# Mutations in a minibinder against V-type ATP synthase subunit F

The starting design was a 67-residue minibinder that lay against V-type ATP synthase subunit F through its second and third helices and nearby loops.

Target: MIVLGNRDFATGMLLAGVKKSFVFENRENAVEVLREIPRDEFIIANASVINSVPELEQFSNVVSIPDEVEDFGKIDDLQHIIKSVVGIELEV

Starting design: PPIEGFSEEEVVRLARRVIREGMMPPPAARGLSYLVELLVNGRLTEEQKEELMKNIREILSRVLRQQ

Folding the sequences together gives this model.
Amino acid sequence: MIVLGNRDFATGMLLAGVKKSFVFENRENAVEVLREIPRDEFIIANASVINSVPELEQFSNVVSIPDEVEDFGKIDDLQHIIKSVVGIELEV
Amino acid sequence: PPIEGFSEEEVVRLARRVIREGMMPPPAARGLSYLVELLVNGRLTEEQKEELMKNIREILSRVLRQQ
Repeated sequence: MIVLGNRDFATGMLLAGVKKSFVFENRENAVEVLREIPRDEFIIANASVINSVPELEQFSNVVSIPDEVEDFGKIDDLQHIIKSVVGIELEV
Repeated sequence: PPIEGFSEEEVVRLARRVIREGMMPPPAARGLSYLVELLVNGRLTEEQKEELMKNIREILSRVLRQQ
């Protein structure tokens, strides 16, 4: 599994211990990374990166994610807020 | 129990607990949340699921060893 992602996602994956996580800077840097990768490698990339790197179409095993992870952070925040608003009787 | 033997459901439960309990830096937790979403709701092949599961288990093992 390889991550070719924007700075936030790719850096977050490095901090989590994913060793093959590459920060997208430009198409040429991305192409250099892709030269060393098998065409069937599982690649996770942000939608914006896929749009910027048409060479990824040559790979058979690419999965897209949204550019921002806001929904998961917001979902956790919303659950916290909802608990505060509804009186938190379930926290006991 | 060893995480290497965890089912998909057990991996998802553990990952969500790790995220909820703040056991990772926020950028890493956001990234893990996306991997969990891919695992649960993604249109992945079985081979993609297996690879994703392996990587999520490695992340979780690292986090738990640092406790």

Binder M24, P27, A28 and L35 covered the target helix bearing M13, L15 and A16. Binder Y34 reached target F9, I65, E68 and V69, while L38 and L44 rested on the target's strands. Helix 3 ran past target N61, F42, M1, V18 and G17.

All structures and binding outcomes here were computed rather than measured. Each step mutated the best design so far, called the parent.

## The first loop and helices 2 and 3

Step 1 introduced S7N, and predicted binding ended up about the same. Neither side chain at this binder loop position touched the target steadily, and the parent was retained.

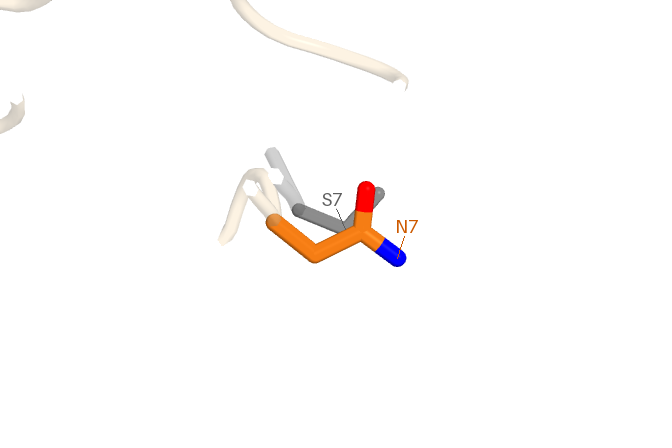
S7N, with no target residue near enough to draw; close-ups show old side chains in gray, new ones in orange and target residues in blue. Here and below, any dashes link polar atoms that lie close in one sampled model; the description keeps to bonds found in a majority of the models.

Step 2 combined S33V and I59W, and the variant was predicted to bind more weakly than the parent. Binder I59 had lain against target A16 and V18. The larger tryptophan left V18 for L15, A16 and G17, hydrogen bonding to the L15 backbone, while V33 reached target I82. The pose shifted, and binder M24 and A28 lost target A16. Neither mutation was kept.

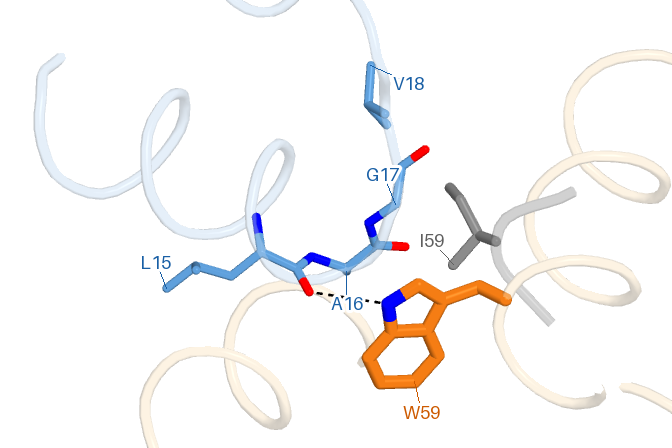
I59W beside target L15, A16, G17 and V18.

In step 3, modelled binding improved after S33R. The serine on helix 2 had made no steady contact, whereas the arginine lay against target V69 in a shifted pose. Its reach and positive charge plausibly suited this acidic stretch of the target. The variant became the parent.

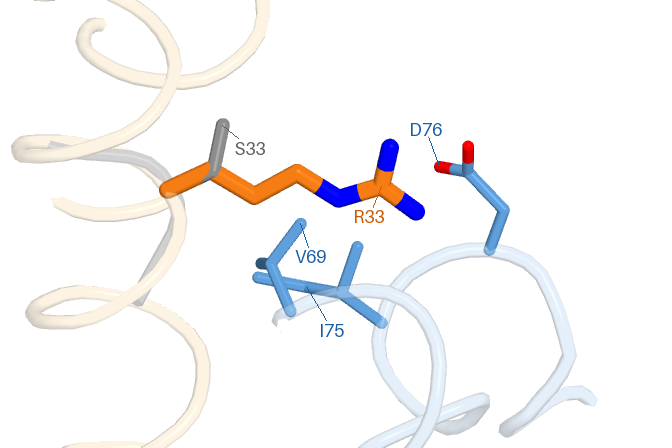
S33R with target V69, I75 and D76, the old binder overlaid on the new pose.

Step 4 tested L52Q, which gave a far worse predicted binder than the parent. The leucine on helix 3 had only grazed target M1, F42 and I44. Glutamine packed against F42, but binder I59 lost target V18. A polar amide may have been costly among these hydrophobic residues, and it was discarded.

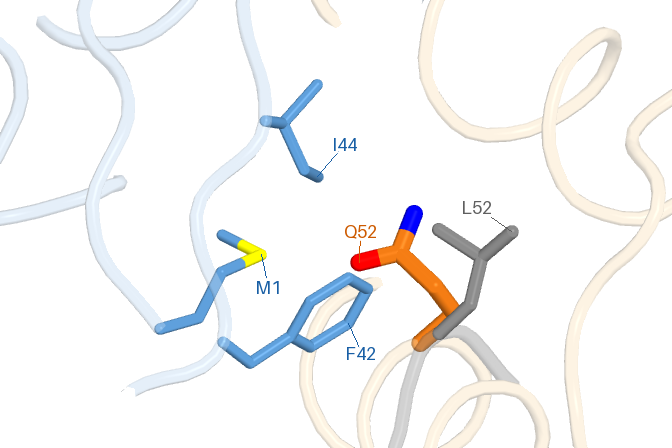
L52Q near target M1, F42 and I44.

With P27Q in step 5, the target was expected to be held more tightly. The proline on helix 2 had touched only target L15. Glutamine kept that contact, extended over T11 and G12, and hydrogen bonded to D8, which a proline side chain cannot do. This wider, partly polar contact probably explained the gain, and Q27 joined R33 in the parent.

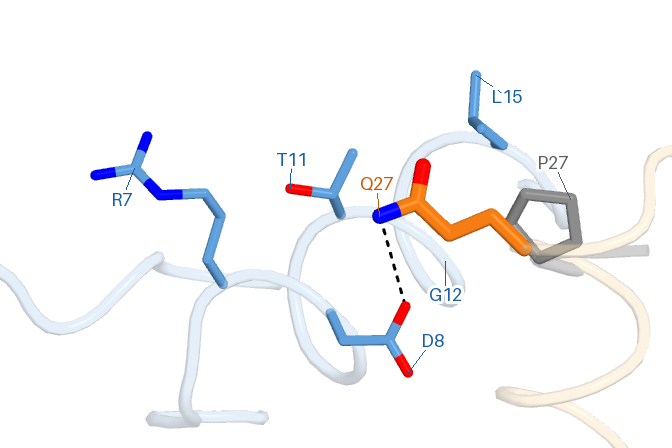
P27Q with target R7, D8, T11, G12 and L15.

For the L32I and Y34P variant in step 6, expected binding was weaker than the parent's. Binder I32 sat against target M13 and A16, where leucine had just brushed M13. P34 kept target F9 and I65 but lost the tyrosine's other contacts, including backbone hydrogen bonds to D67 and V69. The pose moved, and binder Q27 and R30 lost their bonds to target D8. Proline may have distorted helix 2, although its effect was not isolated. Both were dropped.

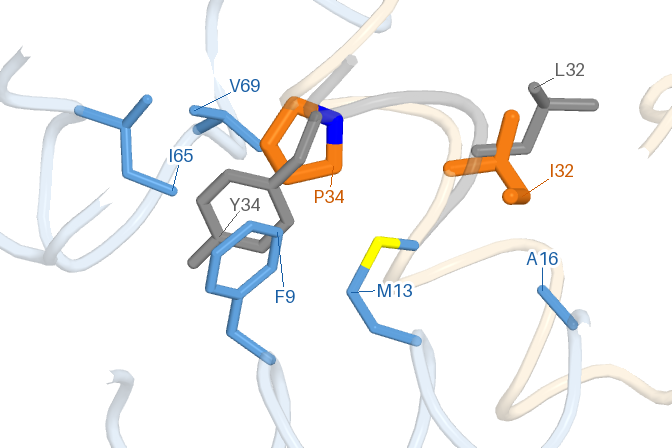
Y34P and L32I with target F9, M13, A16, I65 and V69, the old binder overlaid on the new pose.

Step 7 made G5E, which left predicted binding much as before. This binder loop position had no lasting target contact with or without the added charge, and the parent stood.

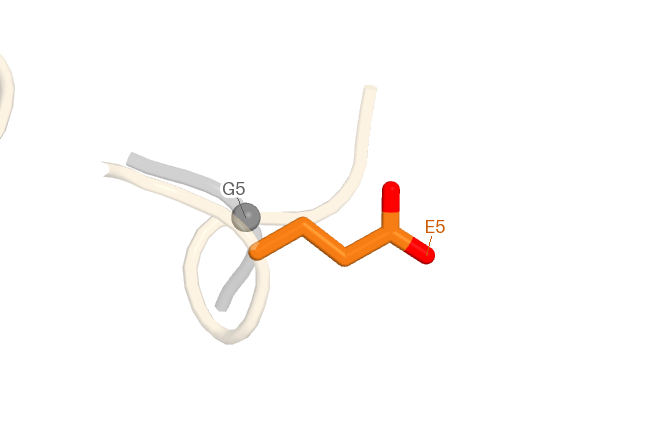
G5E, with no target residue close enough to draw.

## The target's first helix and N-terminus

Step 8 paired A28L with R62Q, and modelled binding was weaker than the parent's. Binder L28 touched target L15 and A16 as alanine had, while Q62 gave up target G17 and only skimmed A16. The pose shifted, separating binder M24 from target A16 and binder Q27 from its bond to D8. Crowding at position 28 was a possible cause. Neither mutation was retained.

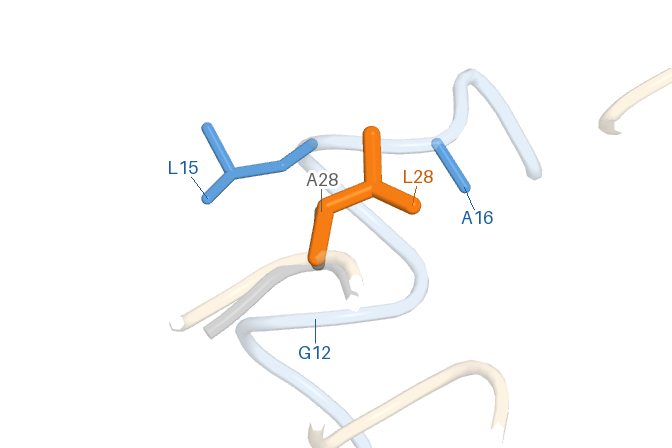
A28L against target G12, L15 and A16, the old binder overlaid on the new pose.

In step 9, predicted binding remained comparable after R62H. The arginine's contact with target G17 disappeared and histidine made no steady replacement, suggesting that it had contributed little. The parent was unchanged.

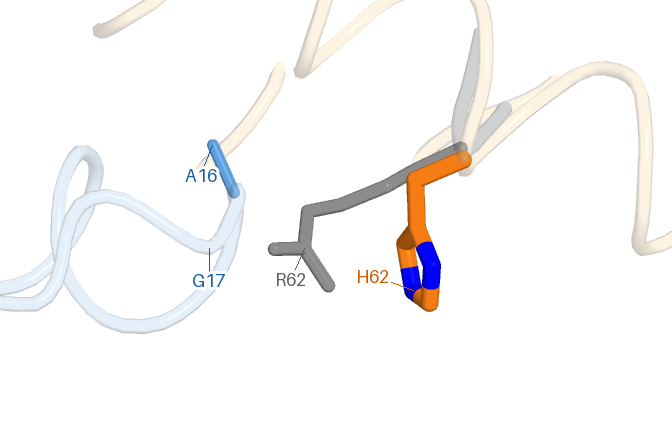
R62H near target A16 and G17.

Step 10 introduced N55F, giving a far worse computed binder. Asparagine on helix 3 had packed against target M1, and phenylalanine also reached V18. However, binder I59 lost V18, binder L35 lost target F9, and the Q27 bond to target D8 broke. The ring may have wedged the surfaces apart, and it was rejected.

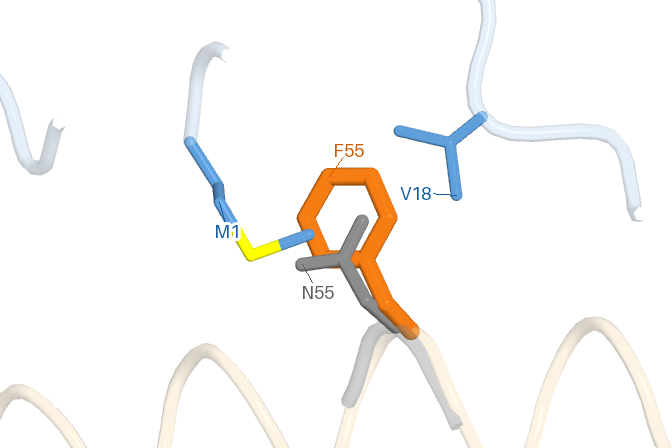
N55F beside target M1 and V18.

## The target's strands and adjoining loops

With Q48N in step 11, the target was predicted to be held about as tightly. The shorter amide on helix 3 preserved both the packing against target F42 and the hydrogen bond to N61, so either length appeared adequate. Q48 stayed.

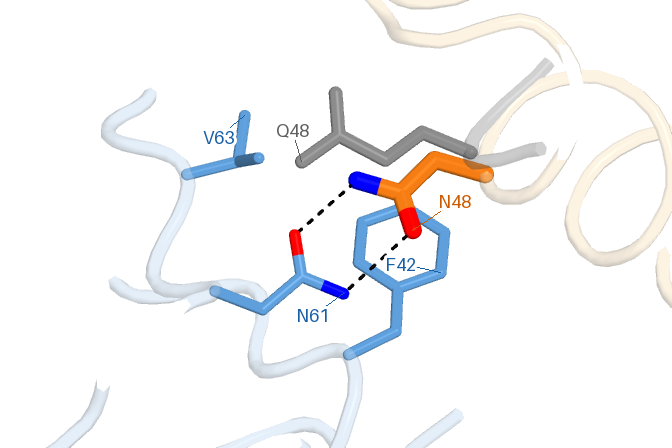
Q48N with target F42, N61 and V63.

For L44I in step 12, expected binding was on par with the parent's. Both hydrophobic isomers rested on target V63 from the binder's loop, and L44 was retained.

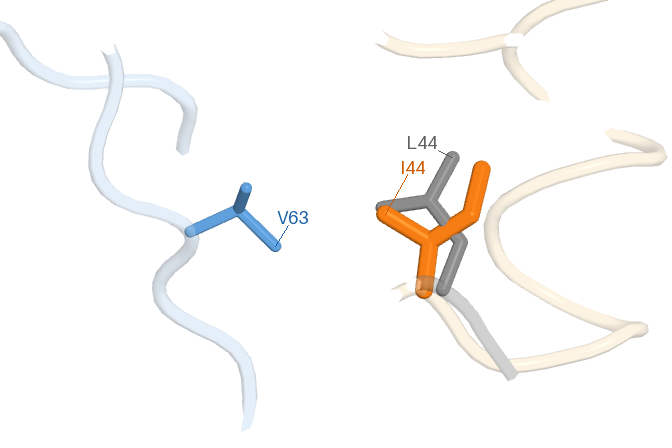
L44I against target V63.

Step 13 made E37D, and modelled binding ended up about the same. Shortening this helix 2 side chain removed its contact with target F72, which binder L38 also lost. F72 therefore seemed dispensable, and the parent stood.

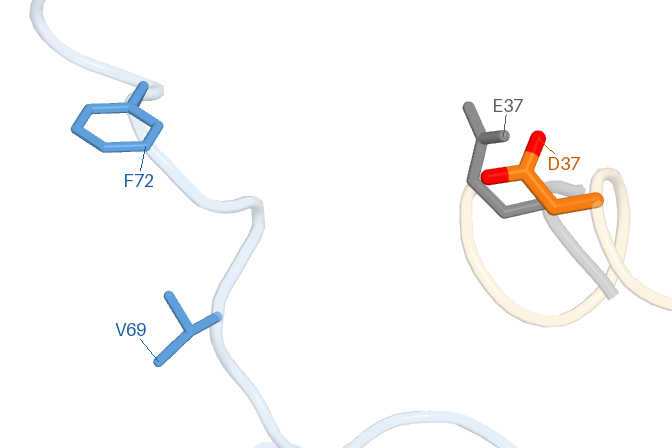
E37D near target V69 and F72.

## The flanks of the interface

Step 14 tested N55Y, and the variant was predicted to bind more weakly than the parent. Like phenylalanine, tyrosine touched target M1 and V18 while binder I59 lost V18, L35 lost target F9, and Q27 lost its bond to target D8. This again suggested too little room for a ring, although the contacts did not explain the smaller penalty. N55 stayed.

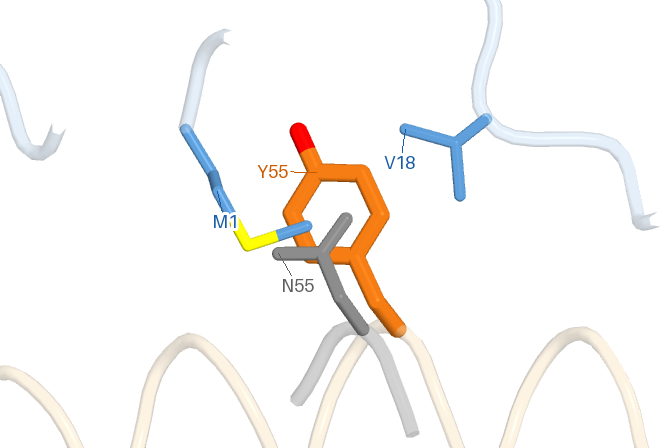
N55Y beside target M1 and V18.

In step 15, computed binding deteriorated after R33Y and E37Y. Binder R33 had touched target V69 and formed a salt bridge with E70. Y33 instead met target F72, L78, Q79 and I82 and hydrogen bonded to D76, while Y37 added I65 and P66 to its F72 contact. The shifted pose cost binder Q27 its bond to target D8 and binder A28 its contact with A16. The new packing apparently did not compensate, and both were dropped.

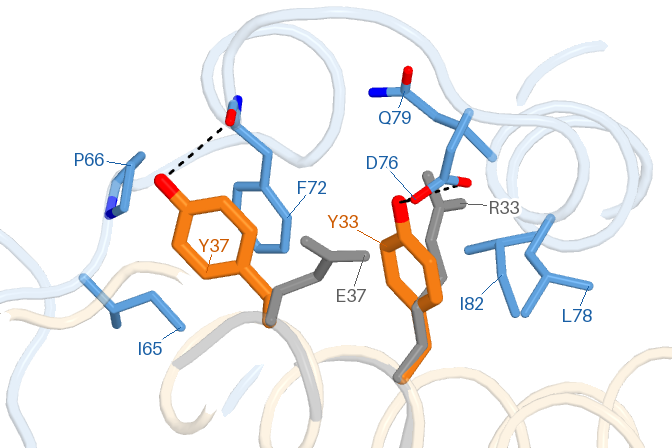
R33Y and E37Y with target I65, P66, F72, D76, L78, Q79 and I82, the old binder overlaid on the new pose.

Step 16 combined A28R and N55Q, giving a far worse predicted binder. Binder R28 kept target L15 but lost A16, while Q55 extended from target M1 to V18 and hydrogen bonded to the G17 backbone. The pose shifted, and binder Q27 lost target T11 and its D8 bond. Either enlargement could have been responsible, and neither was kept.

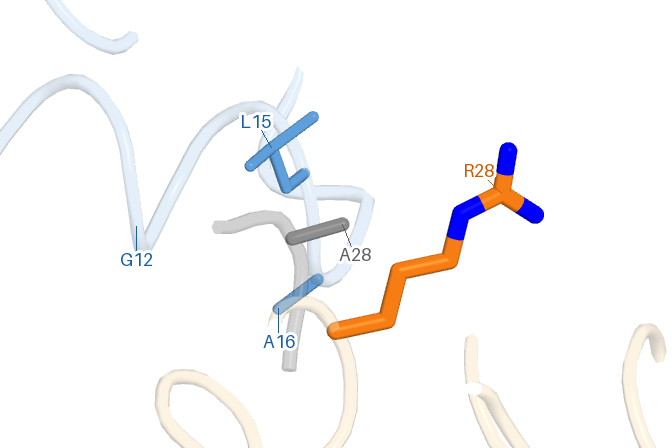
A28R near target G12, L15 and A16.

With Y34Q and N41E in step 17, the target was expected to be held more tightly. Binder Q34 kept target F9 and I65 and hydrogen bonded to the P66 backbone, relinquishing the tyrosine's contacts with D67, E68, V69 and F72. Binder N41 had grazed F72, and its replacement made no steady contact. Elsewhere, binder R43 gained a hydrogen bond to the target S64 backbone. A closer fit along this backbone may have helped, but neither mutation could be credited alone. Both entered the parent.

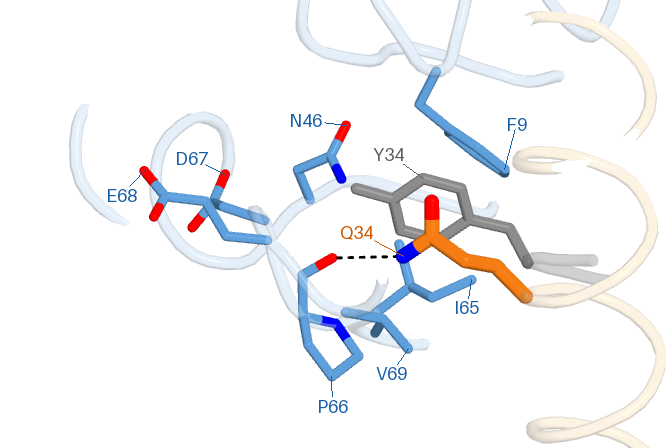
Y34Q with target F9, N46, I65, P66, D67, E68 and V69.

For E51N in step 18, expected binding was on par with the parent's. Asparagine on helix 3 kept target F42 and removed a like-charge approach to target E41, but lost the packing and backbone hydrogen bond at M1. These effects may have cancelled, and E51 stayed.

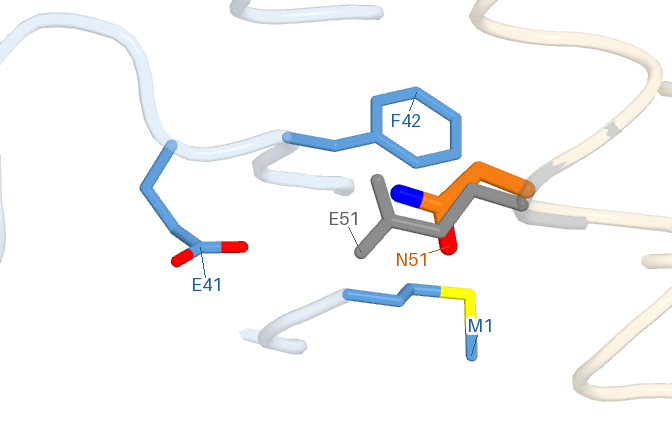
E51N with target M1, E41 and F42.

## The overall interface

The best design carried P27Q, S33R, Y34Q and N41E. It was predicted to bind far better than the starting design, with a confidently modelled interface.

Final design: PPIEGFSEEEVVRLARRVIREGMMPPQAARGLRQLVELLVEGRLTEEQKEELMKNIREILSRVLRQQ

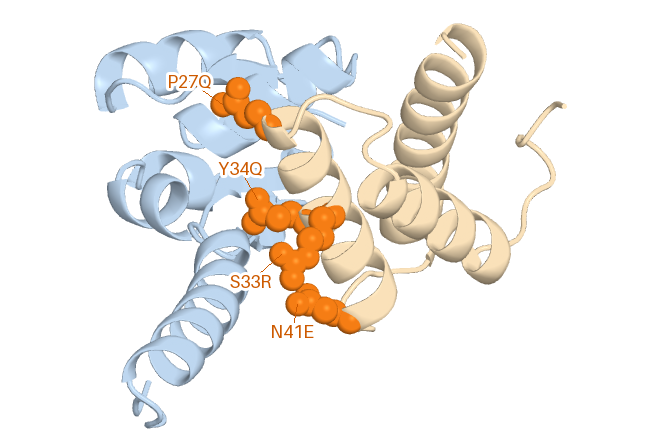
The final complex, with the target in pale blue, the binder in pale orange and side chains differing from the start as orange spheres.

The predictions favored a hydrophobic center, with binder L35 on target F9 and M13, L38 on I44 and V63, L44 on V63, and I59 on A16 and V18. Binder M24 and a small A28 covered target A16, and position 52 preferred leucine to glutamine.

Around this center, they favored long polar side chains: binder Q27 bonding to target D8, and arginines at 30 and 33 pairing with D8 and E70. Glutamine at 34, tested only together with N41E, bonded to the target backbone at P66. Either amide at 48 served target N61, while binder positions 5, 7, 37, 44, 51 and 62 tolerated the substitutions tried.

The clearest changes to avoid were glutamine at 52 and aromatic rings at 55. Proline at 34, tryptophan at 59, larger residues at 28 and tyrosines at 33 and 37 were also disfavored, though only in paired mutations. Extra contacts generally did not improve predicted binding when they came at the expense of the binder's hold on target D8, A16 or V18.